# A minibinder interface on a transposase IS200-like domain

A methionine on a target helix, with a proline and two valines just beyond it, marked this site on the transposase IS200-like domain-containing protein from the Bacteroidota/Chlorobiota group. All structures and binding effects described here were computed predictions, with no experimental measurement behind them.

Target sequence: MKYKYYKQFRLPYYNYASTNLYFVTICTYRRQEIFGKVLNGKINLSDEGKCVEDSWKMIPVVTNYADIDAFVIMPNHIHGIIAINNPDEPRELPTKAFSVRKRSLSNVVRNFKTAVTTKIRKLKNDNEYPVWQSRFYDRIIRNEKELNAIRNYIINNPTKWEEERNNPENLLM

Starting binder, 63 residues: MIEFRFDVSKARFKRLLALFLEFKKRNPDAKLYIGRDKDSGKLKLRVIFRWNDEIYYIEVIER

Backbone model:
């Protein structure tokens, strides 16, 4: 099943703090290619990209309800799988609750973005350097078949970089 | 200071230890202590580090 059919839609009653696997895509400000370069189908991380990798890998250390699975750092975006484990959180909420829950996917991504921004601003000696777009794309992973398809998409992303780069309408897929 | 403690599987314990050792290479002020919990005898990782302008004190217990 193709990623683009599920992106950019958030279920109004779904609890993004509930136990599940989530596929996220997080893009740089203005799609600037600051995290590295793809050479011969392989990502070669810049110093900024290494900050991203280190911060991503710290998610399960600094967040006791989150873990990571497959991920890839591309020059202007990240794809990754985040596992949330909150057994006491309901899957859906009785009303539309748009306030940020403490142990939510959004909180994990915000903390990650903040860590990367702080490190990159220090590297560039520029305390106002914009790193990220203000939002991110997410999709609930519903079953093992979908999980394996997304893992494969992530693994193959560097080999398809030039194809996607030359067609910017497909950047997020 | 942010403090928390959590119990994890053997597999996750090993993975968290490896991740923190990588973090420590780039953050030499970070502290790591490995020992056994006095009451349970379970393997325990204690880490102290700066993250997002906060000081974290974390204990990870092998289940």
């Amino acid at each position: 099943m193709k990623y683009k059919y599920y992106k950019q839609f958030r279920l109004p009653y779904y609890n993004y703090a509930s136990t599940n696997l989530y596929f996220v895509t997080i893009c740089t400000y203005r799609r600037q290619e600051i995290f590295g370069k793809v050479l011969n189908g392989k990502i070669n991380l810049s110093d900024e990209g290494k900050c991203v990798e280190d911060s991503w890998k710290m998610i399960p250390v600094v967040t006791n309800y989150a873990d990571i699975d497959a991920f890839v750092i591309m020059p202007n975006h990240i794809h990754g799988i985040i596992a949330i484990n909150n057994p006491d959180e309901p899957r859906e909420l009785p009303t539309k609750a748009f306030s940020v829950r403490k142990r939510s996917l959004s909180n994990v991504v915000r903390n990650f973005k903040t860590a990367v921004t702080t490190k990159i601003r220090k590297l560039k000696n520029d305390n106002e350097y914009p790193v990220w777009q203000s939002r991110f794309y997410d999709r609930i992973i519903r079953n093992e078949k979908e999980l394996n398809a997304i893992r494969n998409y992530i693994i193959n992303n560097p080999t398809k970089w030039e194809e996607e780069r030359n067609n910017p309408e497909n950047l997020l897929m | 200071m942010i403090e928390f403690r959590f119990d994890v599987s053997k597999a996750r314990f090993k993975r968290l230890l490896a991740l923190f050792l990588e973090f420590k290479k780039r953050n030499p002020d970070a502290k790591l202590y490995i020992g056994r919990d006095k009451d349970s005898g379970k393997l325990k990782l204690r880490v102290i580090f700066r993250w997002n302008d906060e000081i974290y004190y974390i204990e990870v217990i092998e289940r």

Each candidate carried one binder edit and was compared with the running best, initially the starting design.

## Contacts with the target's helices and loop

The first candidate, E22D, shortened a glutamate in binder helix 1 that formed a salt bridge with target K57. It ranked far lower, and its position on the target could not be predicted reliably. Aspartate kept the charge but may have lacked the reach.

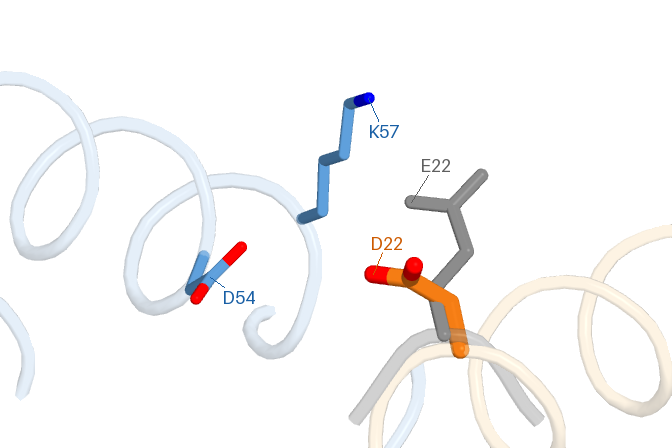
E22D near target D54 and K57, overlaid on the earlier pose, with the old side chain gray, the new one orange and target residues blue. The close-ups each come from a single predicted structure, whose polar contacts are dashed; the text counts only contacts that most of the models share.

N52E changed a binder loop asparagine that hydrogen-bonded to the backbone of target N111 and A115 and lay against T114 and A115. This candidate also fell far below the running best, with no dependable binding mode. Glutamate is longer and cannot donate hydrogen bonds as an amide does, which probably suited this spot poorly.

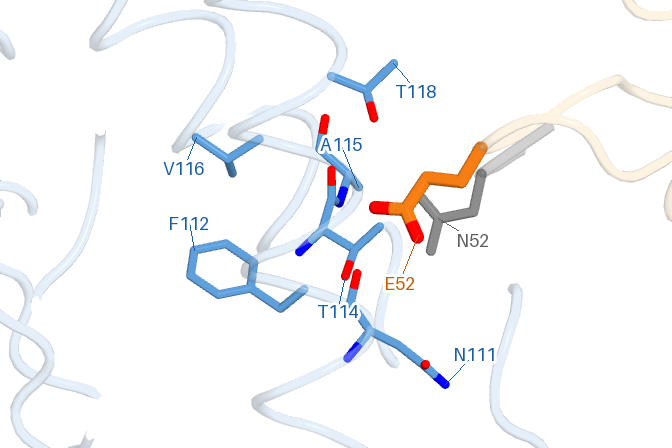
N52E overlaid on the earlier pose, near target N111, T114 and A115.

F4E put an acid in binder strand 1, where phenylalanine had rested on target V62 and N64. It ranked higher and became the running best. E4 only grazed N64, but binder F6 gained contact with target V61 and T63, and binder W51 gained a hydrogen bond to target N111. The benefit may have come from these neighbors settling differently.

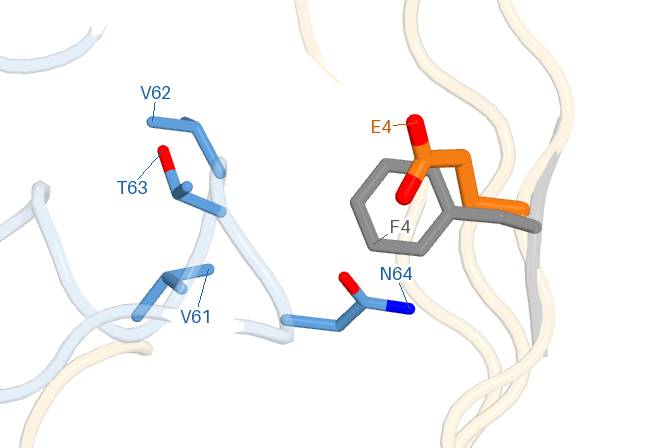
F4E beside target V61, V62, T63 and N64.

## The target-facing side of helix 1

With E4 in place, R15V removed a salt bridge to target D67. The candidate ranked much lower, and its placement was uncertain. Valine is short and branches close to the backbone, which tends to disfavor a helix and may have mattered more than the lost charge.

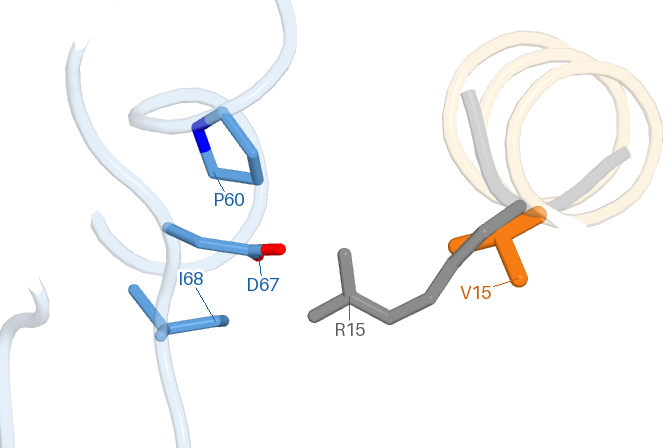
R15V near target P60, D67 and I68.

R12S replaced an arginine that lay against target D67, paired with its charge and hydrogen-bonded to the backbone of P60 and A66. The ranking dropped sharply, and no trustworthy pose emerged. Serine was presumably too short to span these partners.

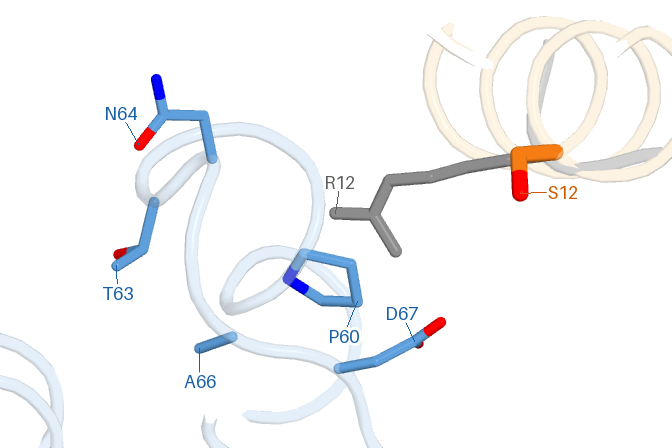
R12S overlaid on the earlier pose, near target P60, A66 and D67.

R26N exchanged an arginine that leaned on target D54 and formed a salt bridge with it. The ranking was about level, so R26 stayed. Asparagine scarcely reached D54, and binder E22 now sat close to that like charge. The bridge appeared dispensable in this design.

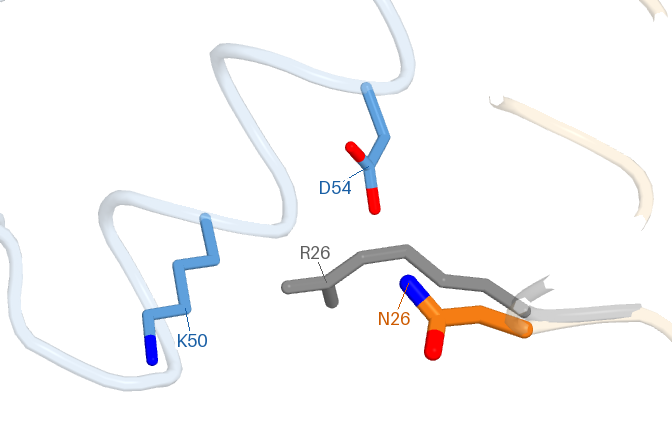
R26N near target K50 and D54.

F23L took away the ring that sat against target M58. This candidate ranked far lower and could not be docked with confidence. Leucine kept the hydrophobic character, but the methionine may have needed a broader aromatic face.

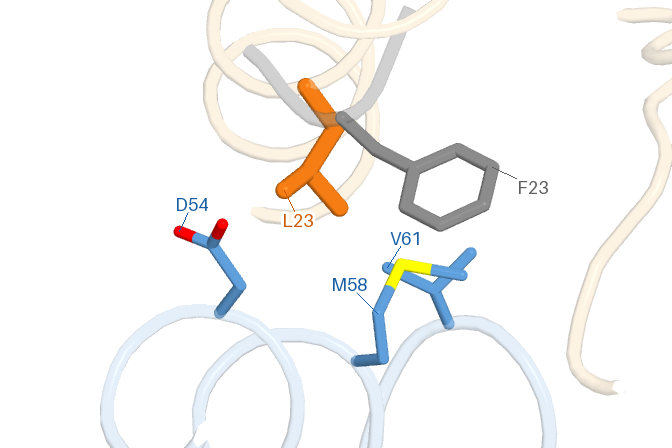
F23L near target D54, M58 and V61.

E22T returned to the glutamate paired with target K57. It ranked lower. Threonine held no lasting target contact, and binder F6 lost touch with target T63. As with aspartate, a short side chain seemed unable to reach the lysine.

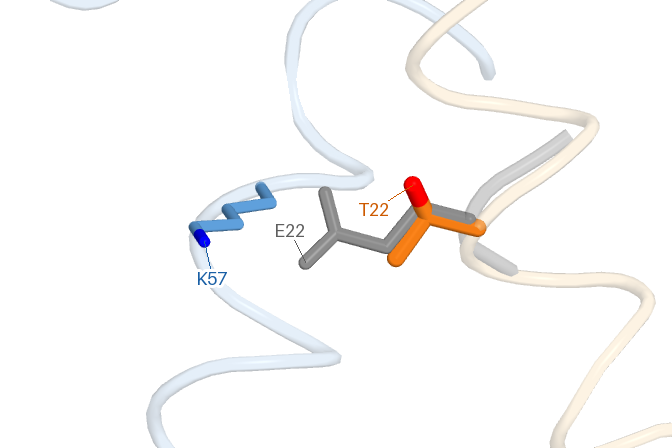
E22T opposite target K57.

F23Y added a hydroxyl to the ring on target M58. Ranking far higher, it took over as the running best. Tyrosine retained M58, also touched target D54, and hydrogen-bonded to K119. Binder F20 now met M58, E22 lay along K57, and R26 bridged to E53, although F6 lost V61 and T63, and L19 lost V61. The hydroxyl likely tied the ring to the polar rim of the hydrophobic patch.

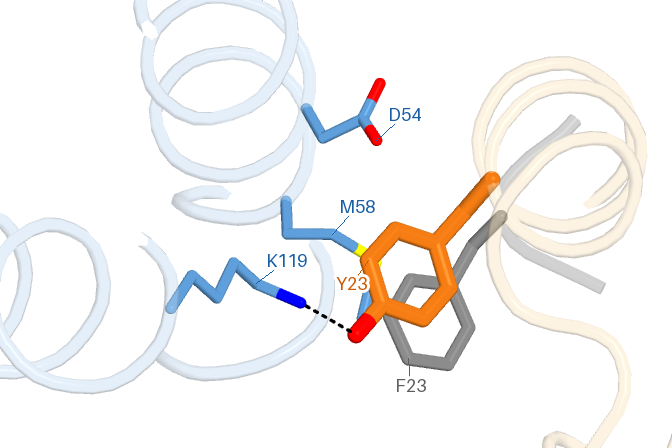
F23Y with target D54, M58 and K119.

## The hydrophobic patch and the D67 edge

In the design carrying E4 and Y23, W51I replaced a strand 3 tryptophan that covered target S55, M58, V62 and A115 and hydrogen-bonded to N111. It ranked far below the running best. Isoleucine kept only A115. Binder F49 lost target V61, E22 no longer lay along K57, and N27 lost a hydrogen bond to K119. New contacts, from binder R12 to target T63, N52 to T118 and I58 to V62, apparently could not replace the broad indole ring.

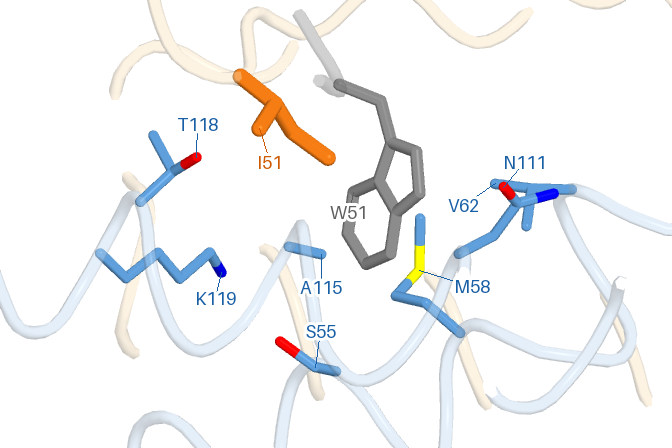
W51I among target S55, M58, V62, N111 and A115.

L19G stripped a helix 1 side chain that touched target K57 and P60. A much lower ranking followed. Glycine made no stable contact, and although binder R12 moved against target D67, contacts from R15 to I68, E22 to K57 and R26 to E53 were lost. A gap in the interface and a more flexible helix could both have contributed.

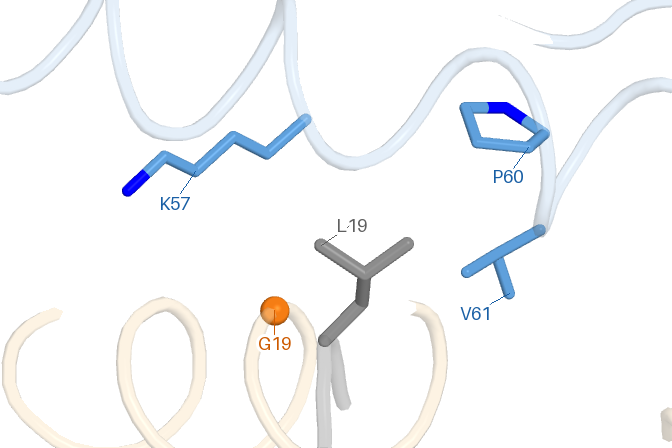
L19G near target K57, P60 and V61.

R15L revisited an arginine that by then lay against target D67, formed a salt bridge with it and hydrogen-bonded to the I68 backbone. The ranking was essentially unchanged, and R15 was kept. Leucine only brushed D67, suggesting that the charge was optional. Leucine suits a helix better than valine, but the two were tested in different designs, so that explanation remained tentative.

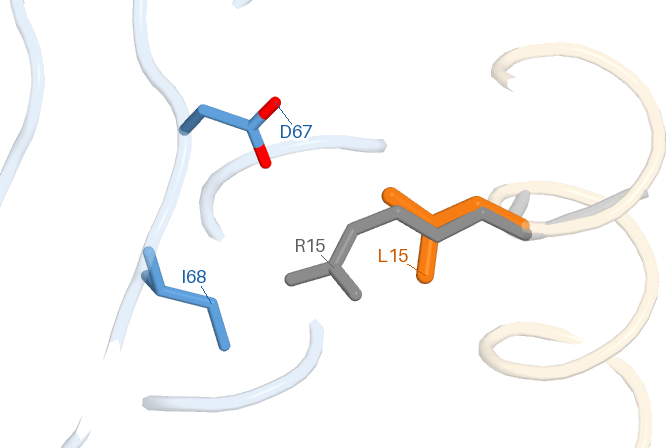
R15L beside target D67 and I68.

R12I gave up the salt bridge to target D67 and the hydrogen bonds to the P60 and A66 backbone. The candidate ranked far lower. Isoleucine found no consistent partner, the binder shifted, and its W51 lost the hydrogen bond to target N111. Together with serine, this suggested that arginine's long polar reach helped position the binder.

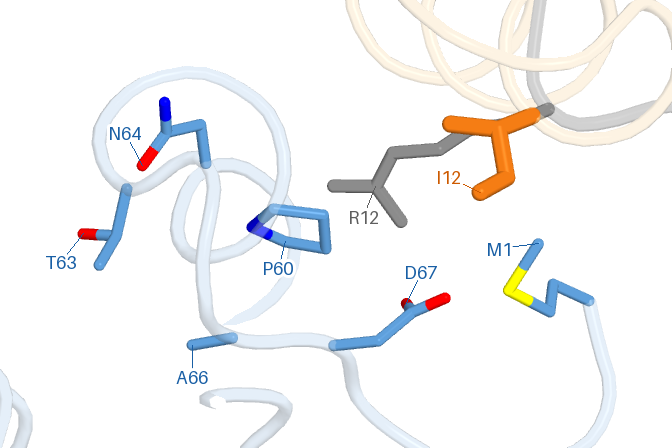
R12I near target P60, A66 and D67.

## The strands facing V61 and V62

I58Y enlarged a binder strand 4 residue that had only marginal contact with target V61. It ranked much lower. Yet tyrosine rested on target V62 and hydrogen-bonded to its backbone, so the contacts did not explain the drop.

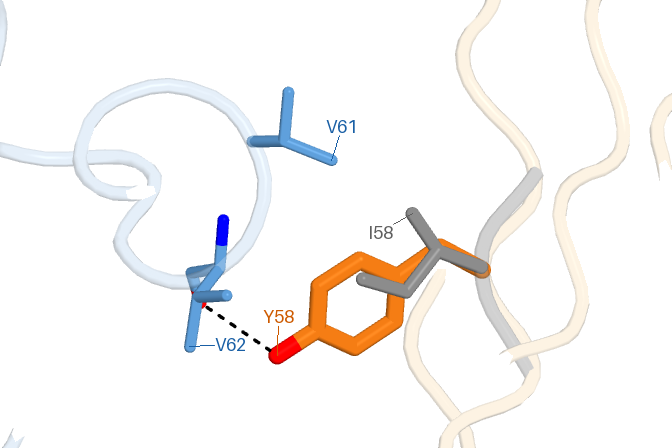
I58Y beside target V61 and V62.

F6R replaced a strand 1 ring that lay against target N64. This candidate ranked higher and was carried forward. Arginine kept N64 and hydrogen-bonded to the backbone of target P60 and V61, while binder R12 lost its bond to P60. Backbone carbonyls at the end of a helix are often free to accept hydrogen bonds, which probably favored arginine over phenylalanine.

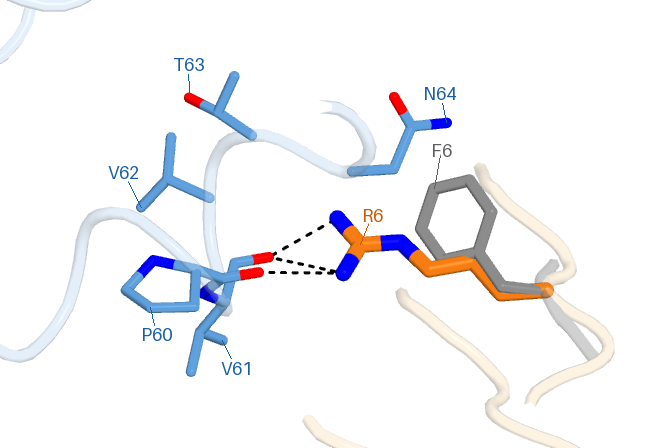
R6 from the F6R edit with target P60, V61 and N64.

## Helix 1 opposite K57

E22M removed the charge from the glutamate that lay along target K57 and formed a salt bridge with it. It ranked about the same, and the running best kept E22. Methionine still rested against the lysine. Given aspartate and threonine in earlier designs, length seemed to matter more here than charge.

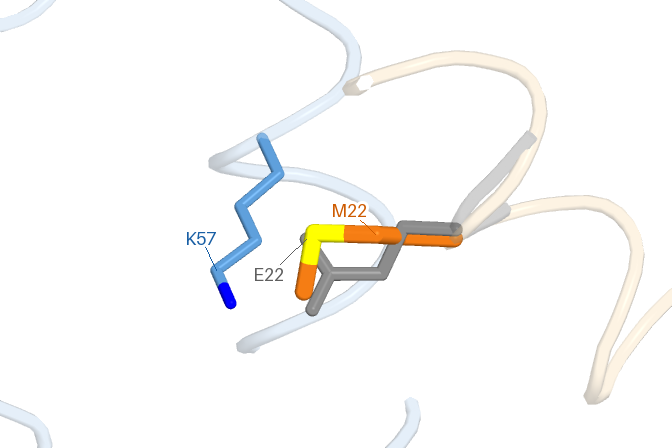
E22M alongside target K57.

## The whole interface

The best design overall was F4E+F23Y+F6R. It ranked far higher than the start, and its interface was predicted with confidence.

Final sequence: MIEERRDVSKARFKRLLALFLEYKKRNPDAKLYIGRDKDSGKLKLRVIFRWNDEIYYIEVIER

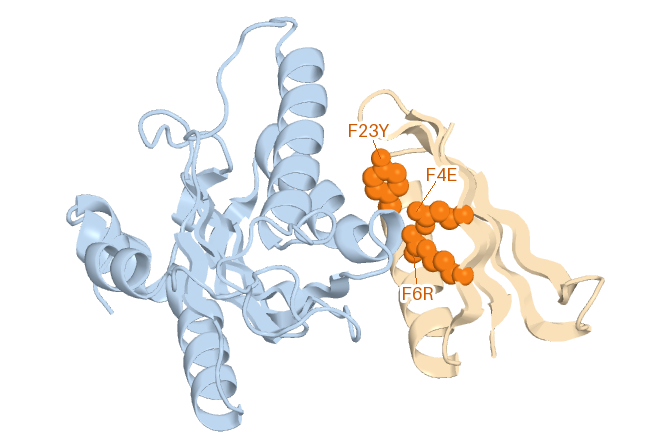
The final complex, with the target pale blue, the binder pale orange and the side chains changed by F4E+F23Y+F6R as orange spheres.

The predictions favored broad aromatic cover for target M58: tryptophan at binder position 51, also reaching V62 and N111, and tyrosine at 23, reaching K119. Binder L16, L19, F20, F49 and Y56 completed the hydrophobic cover of M58, P60, V61 and V62, though of these only L19 was tested. Around that patch, the predictions favored arginine at 12 for target D67, arginine at 6 for the P60 and V61 backbone, asparagine at 52 for the N111 and A115 backbone, and a long side chain at 22 for K57. Glutamate was preferred to phenylalanine at 4, while the salt bridges from 15, 22 and 26 each appeared replaceable.

The choices to avoid, by these predictions, were smaller aliphatic residues at 23 or 51, serine or isoleucine at 12, valine at 15, glycine at 19, short side chains at 22, glutamate at 52 and tyrosine at binder position 58.